# Nanobody design on the helices of an HPt domain protein

The target is an HPt domain-containing protein from a Bacteroidota bacterium, and the sequence used may represent just one domain of it. The binder is a nanobody.

Target sequence: MVVDKKKIDALIEELGENSFFELYNIFLEEVSVVVEGMRNGLMDNNIVAFQGWAHRGKTTAGTFGITNLSKQLDYYAHCKPNKINLEKAQKLVEECEKEFILAIDEINDYIRTNIQKY

Starting nanobody: QVQLQESGGGLVQAGGSLRLSCAASGSIENYNIAGWYRQAPGKQREFVAISARKLTEYAGSVKGRFTISRDNAKNTVYLQMNSLEPEDTAVYYCNVKNIFDEYWGQGTQVTVSA

Predicted complex (target, then binder):
């Protein structure tokens, strides 16, 4: 379970359903762009680009209550470039892709099961 | 409602390949999740493969051998299965879902003989 459902509830209460669905659609496009950006940054040995995408991913994950992933991305986004181990960073990208998929599945199931609540 | 129909299952020898298709009766473009699951006799249904937009993930036992894909123009989800093993024998189910709806196919039998 990778999504803090209280943050999803808070988003829906604050935005209303229609605006939440619009933001969620943006999130769905964003997760692929972030993962591809980080992967390409590492493949190109462009650590600055990798960190920029990790920072964008931290914000994306945090917005939708993917708190543990957001903290991990925040670390990589702000640590000194010479502290980044390539093999560990590649494993982070793999874990990020996995956690975004799990989060989307969890959010879909949560909203669908609770739609009349809103 | 969308109806899903799996096809492409059957009997194959170990080491062989199969391509499963999951044809939808309507557009699947708005379903952000597509997945494949399987159930062997006497076991619970288990995860095989999932896609969310362009992202994909696989069960450890099939990673590197199976590939999920989709073709929105044909309203079809695929599972390419290579290097099949007898342990892959199961009924395979596809699904698609988003925040509004979840649909499952009826399943297709895959049998891998030694």
């Amino acid at each position: 379970m990778v999504v803090d459902k209280k943050k999803i509830d808070a988003l829906i209460e604050e935005l209303g359903e229609n605006s939440f669905f619009e933001l969620y659609n943006i999130f769905l496009e964003e997760v692929s762009v972030v993962v591809e950006g980080m992967r390409n940054g590492l493949m190109d040995n462009n650590i600055v680009a990798f960190q920029g995408w990790a920072h964008r991913g931290k914000t994306t994950a945090g917005t939708f209550g993917i708190t543990n992933l957001s903290k991990q991305l925040d670390y990589y986004a702000h640590c000194k470039p010479n502290k980044i181990n390539l093999e560990k960073a590649q494993k982070l990208v793999e874990e990020c892709e996995k956690e975004f998929i799990l989060a989307i599945d969890e959010i879909n199931d949560y909203i669908r099961t609770n739609i009349q609540k809103y | 409602q969308v109806q899903l129909q799996e096809s492409g299952g059957g009997l194959v020898q170990a080491g062989g390949s199969l391509r499963l298709s999951c044809a939808a009766s309507g557009s699947i473009e708005n379903y952000n999740i597509a997945g494949w699951y399987r159930q062997a006799p006497g076991k619970q249904r288990e995860f095989v493969a999932i896609s969310a937009r362009k992202l994909t993930e696989y069960a450890g036992s099939v990673k590197g051998r199976f590939t999920i894909s989709r073709d929105n123009a044909k309203n079809t989800v695929y599972l390419q299965m290579n290097s099949l093993e007898p342990e892959d024998t199961a009924v395979y189910y596809c699904n698609v879902k988003n925040i509004f709806d979840e649909y499952w196919g009826q399943g297709t039998q895959v049998t891998v003989s030694a």

The site is helical, formed mainly by target residues F21 to E36 and E94 to R112, and mixes hydrophobic side chains with many charged ones. In the starting model, the nanobody's CDR1 meets target L28, I104, D105 and N108. CDR2 reaches from E29 and V35 across to E97 and I101, while CDR3 lies against F21, Y24 and the stretch around R112.

All structures and binding effects here are computational predictions, with no experimental measurements behind them. Numbering runs sequentially along each chain, without an antibody numbering scheme. Every change is to the nanobody, and each variant is built on and compared with the baseline, the best design up to that point.

## CDR2 and the surface around target I101

L55A is predicted to bind much more weakly than the starting design. The nanobody's L55 packs against target V31, S32, V35, E97 and I101, bridging both helical stretches. With alanine, the model yields no reliable binding pose, so new contacts cannot be read. A methyl group probably leaves too much of this largely hydrophobic pocket empty, and the baseline keeps leucine.

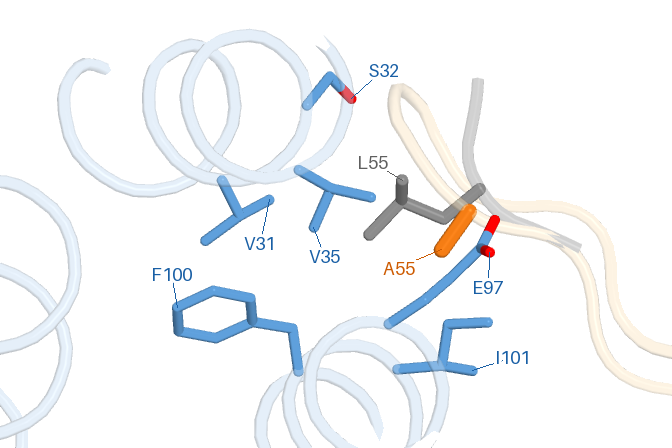
L55A is overlaid on the earlier design's pose near target V31, S32, V35, E97 and I101, with the old side chain gray, the new one orange and target residues blue. Dashes in these pictures mark polar contacts in a single prediction; some don't hold up in repeat predictions, and the text doesn't count them.

With E57Y, the nanobody is predicted to bind much more tightly. Both glutamate and tyrosine at this CDR2 position pack on target K98, and the only other difference is that the nanobody's A52 loses touch with target I104. The contacts do not explain so large a gain, although an aromatic ring may cover the lysine's hydrocarbon stem better than glutamate does. E57Y enters the baseline.

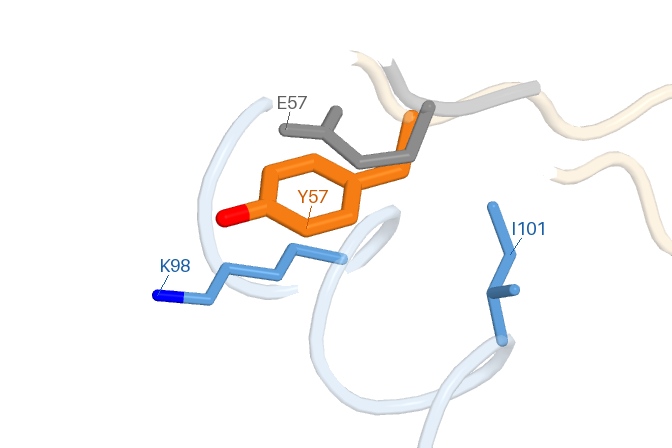
E57Y is shown beside target K98 and I101.

## CDR3 and the acidic patch at target D105

K97Y gives a variant predicted to bind far more weakly. The nanobody's K97 forms salt bridges with target D105 and D109, while also sitting near the like charge of R112. Tyrosine trades these for a hydrogen bond to D105 and packing on N108. The lost charge pairing, the bulk of the ring in a polar spot, or both could account for the drop. Lysine stays in the baseline.

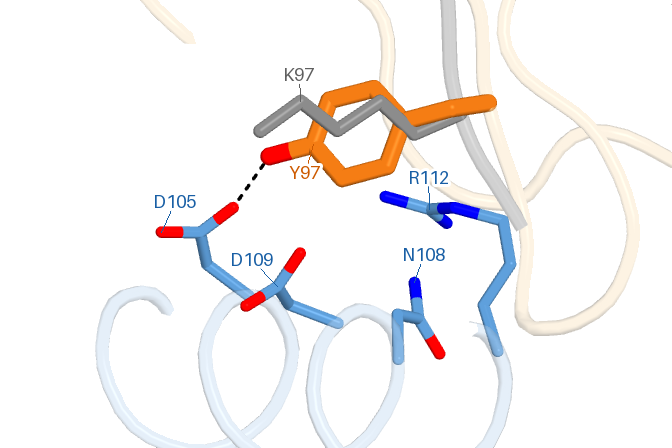
K97Y is shown with target D105, N108, D109 and R112.

## CDR2 along target L28 to V35

L55M is predicted to bind about as tightly as the baseline. Methionine keeps leucine's contacts and also reaches target F100. Nearby, the nanobody's Y57 picks up target L102, while its A52 loses I101. A flexible hydrophobic chain of similar volume seems to fill the pocket equally well, and with no net gain the change is not carried forward.

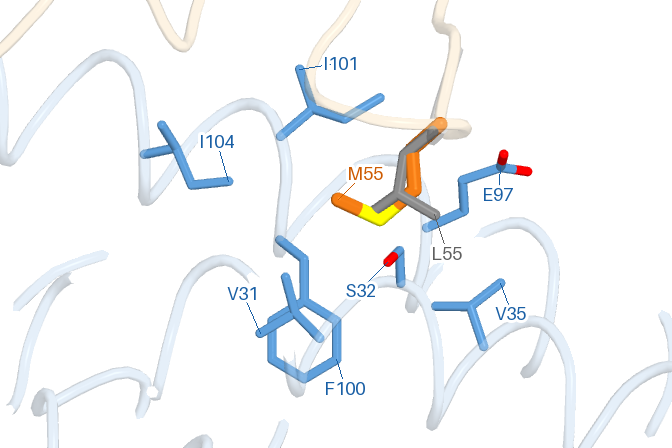
L55M is shown among target V31, S32, V35, E97, F100 and I101.

For L55F, predicted binding is much weaker. Leucine's packing between target V31, V35 and I101 gives way to a complex that cannot be modelled with confidence. Phenylalanine is hydrophobic too, so the likely problem is fitting a broad, rigid ring into this space. The baseline is unchanged.

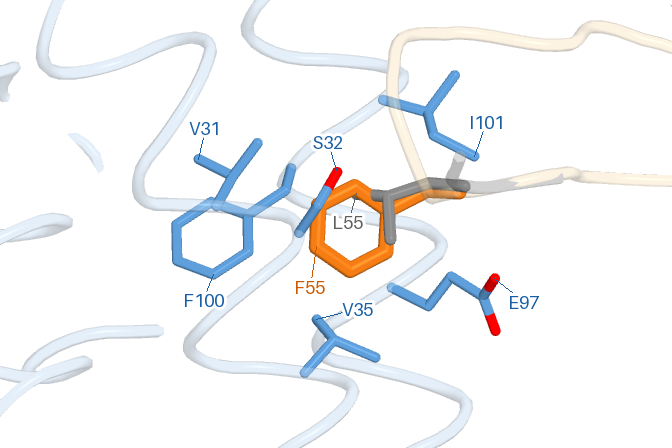
L55F is superimposed on the earlier design's pose, with target V31, S32, V35, E97, F100 and I101.

The L55G variant is also predicted to bind far more weakly, and is set aside. Glycine removes the whole side chain that rested in the pocket, and no dependable pose emerges. As with alanine, an empty cavity is a plausible cause, perhaps compounded here by a looser CDR2 backbone.

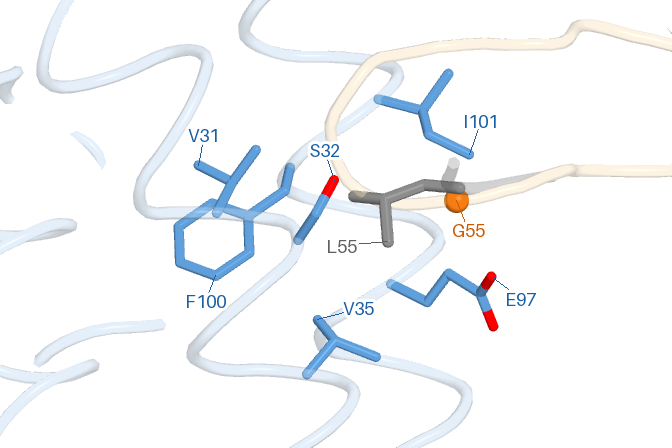
L55G is placed on the earlier design's pose beside target V31, S32, V35, E97 and I101.

R53S is predicted to bind much more weakly. The nanobody's R53 lies on target L28 and forms a salt bridge with E29. Serine makes a hydrogen bond to the backbone of L28 instead, and the nanobody's A52 regains contact with target I104. In this baseline, those contacts apparently cannot make up for losing the packing and leaving E29 without its positive partner. Arginine is retained.

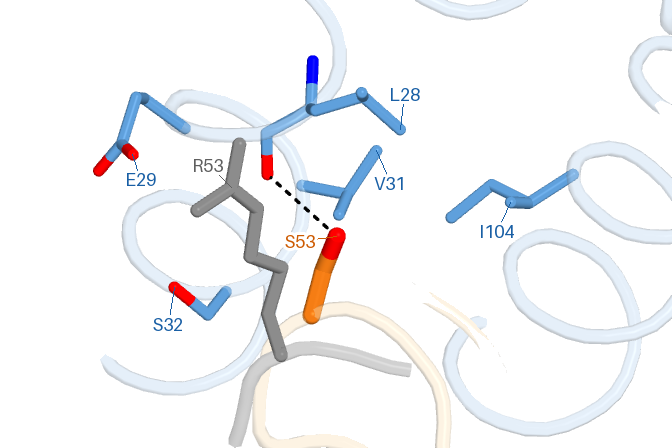
R53S is shown near target L28, E29, V31 and S32.

With L55Y, the design is predicted to bind far more weakly than the baseline. Where leucine sat snugly against target V31, V35 and I101, tyrosine gives no trustworthy arrangement to inspect. Together with phenylalanine, this suggests that the pocket has little room for an aromatic ring, with or without a hydroxyl. L55 remains.

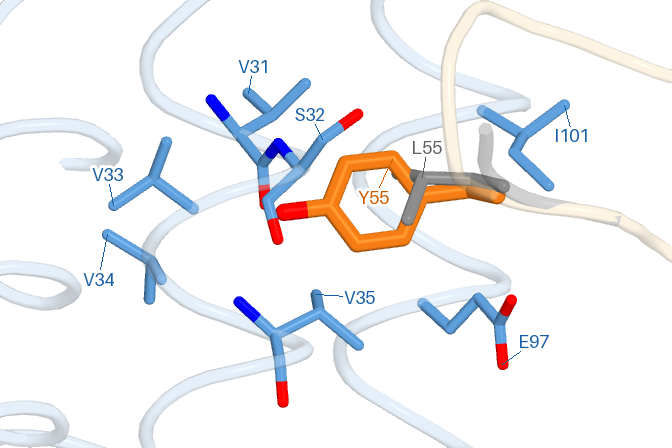
L55Y is overlaid on the earlier design's pose near target V31, S32, V35, E97 and I101.

## CDR1 and CDR2 across target K98 to D105

I33M+Y57L is predicted to bind more weakly. In CDR1, methionine keeps isoleucine's packing on target I104 and D105 and adds I101. In CDR2, leucine keeps tyrosine's contact with target K98 and adds I101 and L102. Elsewhere, the nanobody's A52 gains target I104 and its I50 loses D105.

Touching more residues evidently does not guarantee a better fit. The contacts do not explain the decline, and neither change is tested alone, so it cannot be assigned to one of them. Both are dropped.

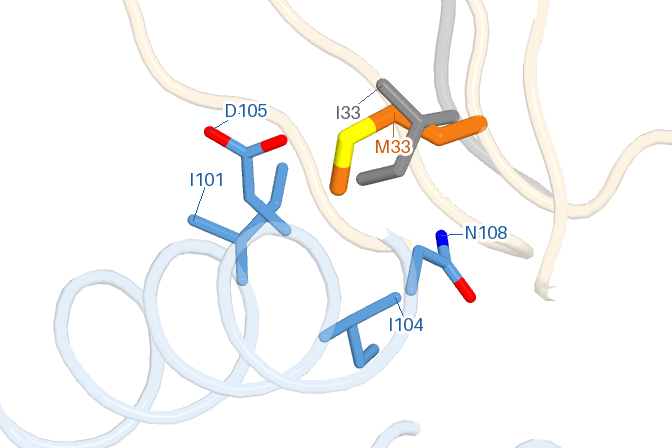
I33M is shown with target I101, I104, D105 and N108.

## CDR3 between target F21 and R112

I99P yields a design predicted to bind more tightly. Proline preserves isoleucine's packing on target F21, Y24, N108 and I111, and its backbone gains a hydrogen bond with the backbone of R112. Because proline restricts backbone rotation, it may hold CDR3 in a shape suited to this surface while still supplying a hydrophobic ring. The baseline now carries E57Y+I99P.

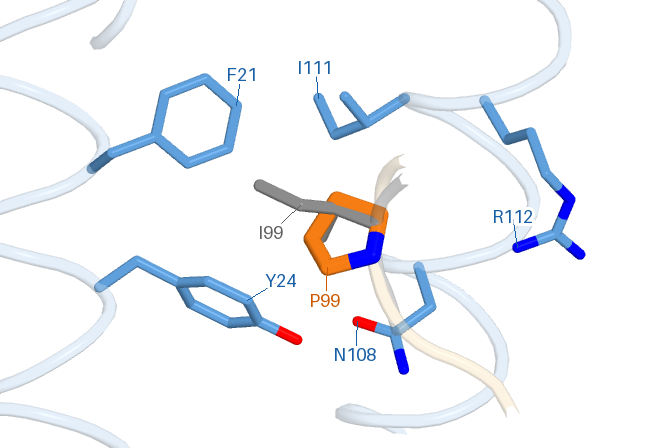
I99P is shown against target F21, Y24, N108, I111 and R112.

E102D leaves predicted binding essentially unchanged. Like glutamate, aspartate packs on target R112 and forms a salt bridge with it, while staying near the like charge of D109. Small shifts appear elsewhere, including backbone hydrogen bonds from the nanobody's K54 to target S32 and from its D101 to R112, but bring no net benefit. Either acid seems able to serve here, and the baseline keeps E102.

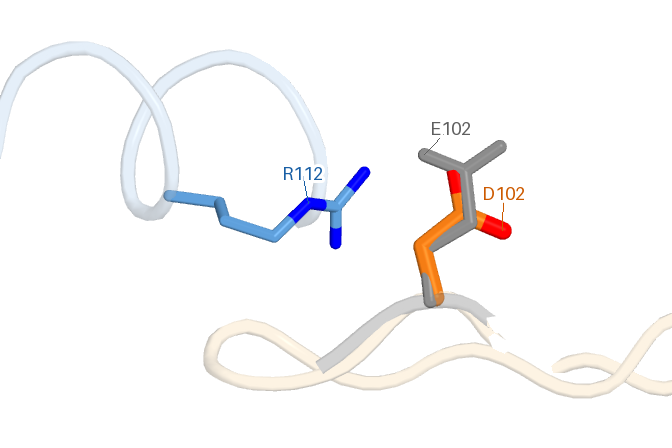
E102D is shown next to target R112.

The N98K variant is predicted to bind far more weakly. The nanobody's N98 takes part in a backbone hydrogen bond with target R112, whereas lysine only grazes N108. The neighbouring P99 loses its backbone bond to R112 as well, and K97 is no longer close to that arginine. This pattern suggests that the loop shifts away, perhaps because asparagine supports its shape or because another positive charge is unwelcome near R112. N98 is kept.

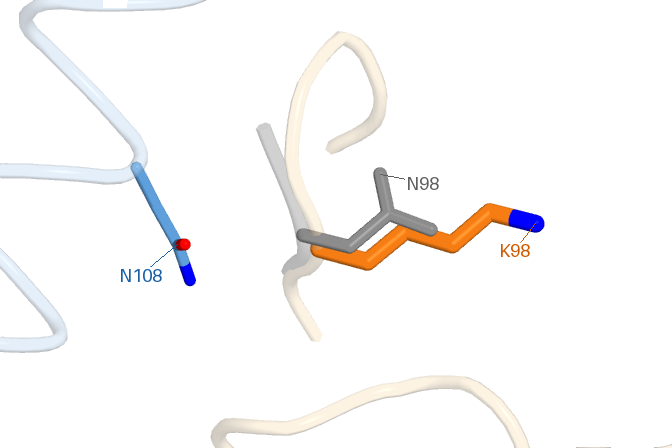
N98K is shown near target N108.

## CDR2 and CDR3 at the acidic edges of the site

K54R+K97N is predicted to bind more tightly. In CDR2, K54 makes only glancing contact with target S32 and E97. Arginine there forms salt bridges with E29 and E36, packs on S32 and E36, and makes a backbone hydrogen bond to S32. The adjacent R53 also gains packing on E29. In CDR3, N97 replaces lysine's salt bridges with hydrogen bonds to target D105 and N108, and removes a positive charge from beside R112.

Arginine's broad charged group plausibly suits the glutamates, and a small amide may suit the mixed charges around N108, but the two contributions cannot be separated. The result does show that a design can do well without lysine at 97, so charge loss may not be the whole story for K97Y. Both changes join the baseline.

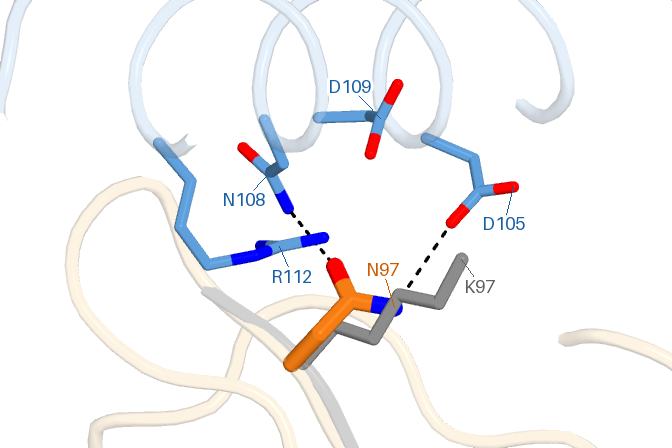
K97N is shown with target D105, N108, D109 and R112.

## CDR2 between the target helices

L55T is predicted to bind much more weakly. Threonine hydrogen-bonds to target S32 and still packs on E97 and I101, but no longer reaches V31 or V35. The nanobody's T56 also loses its backbone hydrogen bond to E97. A short polar side chain seems a poor substitute for hydrophobic filling of the pocket, and leucine stays.

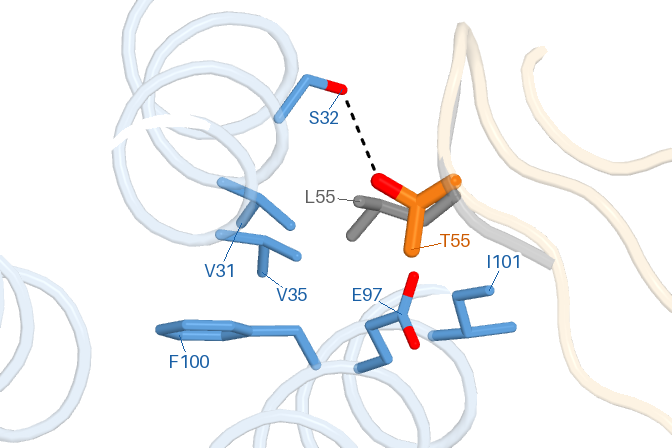
L55T is shown among target V31, S32, V35, E97 and I101.

With I50L, the nanobody is predicted to bind about as well as before. Isoleucine packs on target I101 and D105, while leucine touches only I101. Covering the hydrophobic I101 may be what counts here, with the branching of the side chain mattering little. The baseline keeps I50.

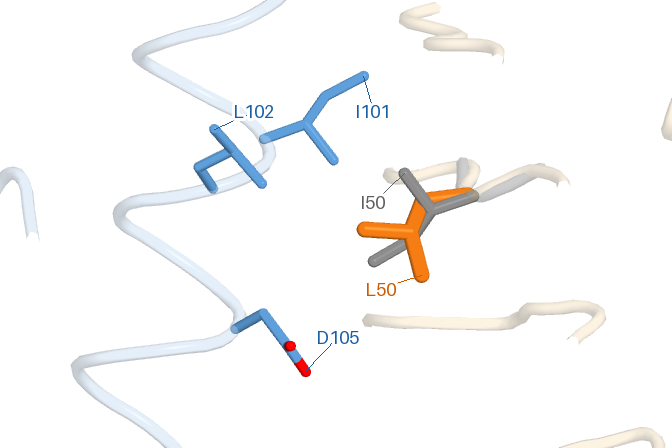
I50L is shown beside target I101, L102 and D105.

R53G makes no appreciable difference to predicted binding and is not adopted. Arginine's packing on target L28 and E29 and its salt bridge with E29 disappear. Glycine merely brushes S32, and the nanobody's A52 regains target I101.

The contrast with R53S may reflect the baseline, in which R54 now also pairs with E29 and could make R53 dispensable. Glycine and serine also differ in backbone freedom, and they are tested in different designs, so this explanation remains tentative.

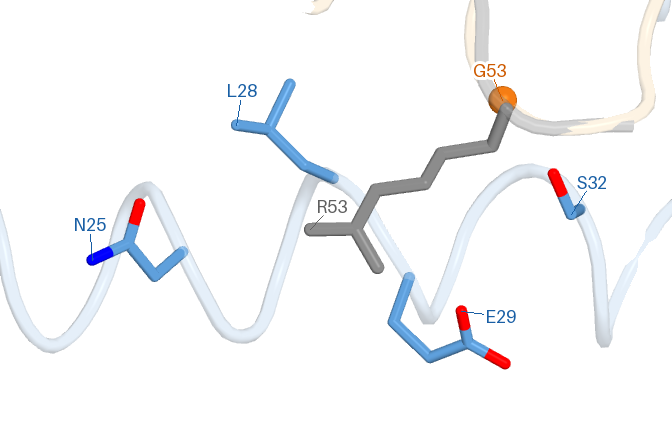
R53G is shown near target N25, L28, E29 and S32.

## The resulting interface

The best design overall carries K54R+E57Y+K97N+I99P. It is predicted to bind much more tightly than the starting nanobody, and its interface is modelled with confidence.

Final nanobody: QVQLQESGGGLVQAGGSLRLSCAASGSIENYNIAGWYRQAPGKQREFVAISARRLTYYAGSVKGRFTISRDNAKNTVYLQMNSLEPEDTAVYYCNVNNPFDEYWGQGTQVTVSA

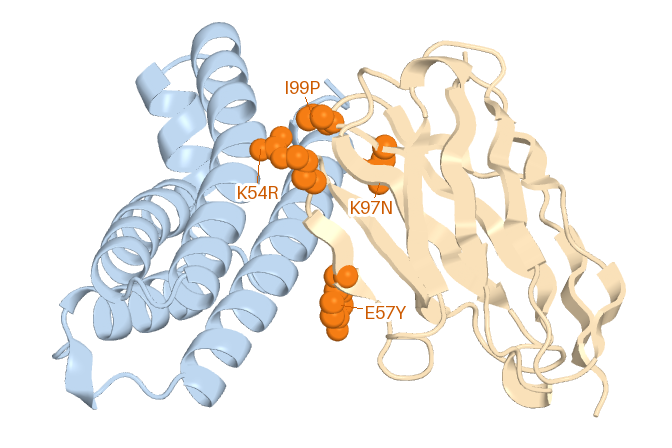
The whole final complex is shown with the target pale blue, the nanobody pale orange and the side chains that differ from the start as orange spheres.

The predictions favor a medium-sized, non-aromatic hydrophobic side chain at nanobody position 55, leucine or methionine, in the pocket lined by target V31, V35 and I101. Beside it, they prefer tyrosine to glutamate at 57, against target K98, and accept isoleucine or leucine at 50, on I101. They also appear to favor a CDR2 arginine that reaches target E29, with R54 extending to E36 as well.

In CDR3, the models favor N98 followed by P99, which together make backbone hydrogen bonds to target R112 while the proline packs on F21, Y24 and I111. Either acid at 102 can pair with R112. Asparagine at 97 fits between target D105 and N108, though its support comes only in combination with R54.

The predictions argue against very small, short polar or aromatic residues at 55, tyrosine at 97, lysine at 98 and the I33M+Y57L pair. They also caution against removing R53 unless another positive side chain already meets target E29.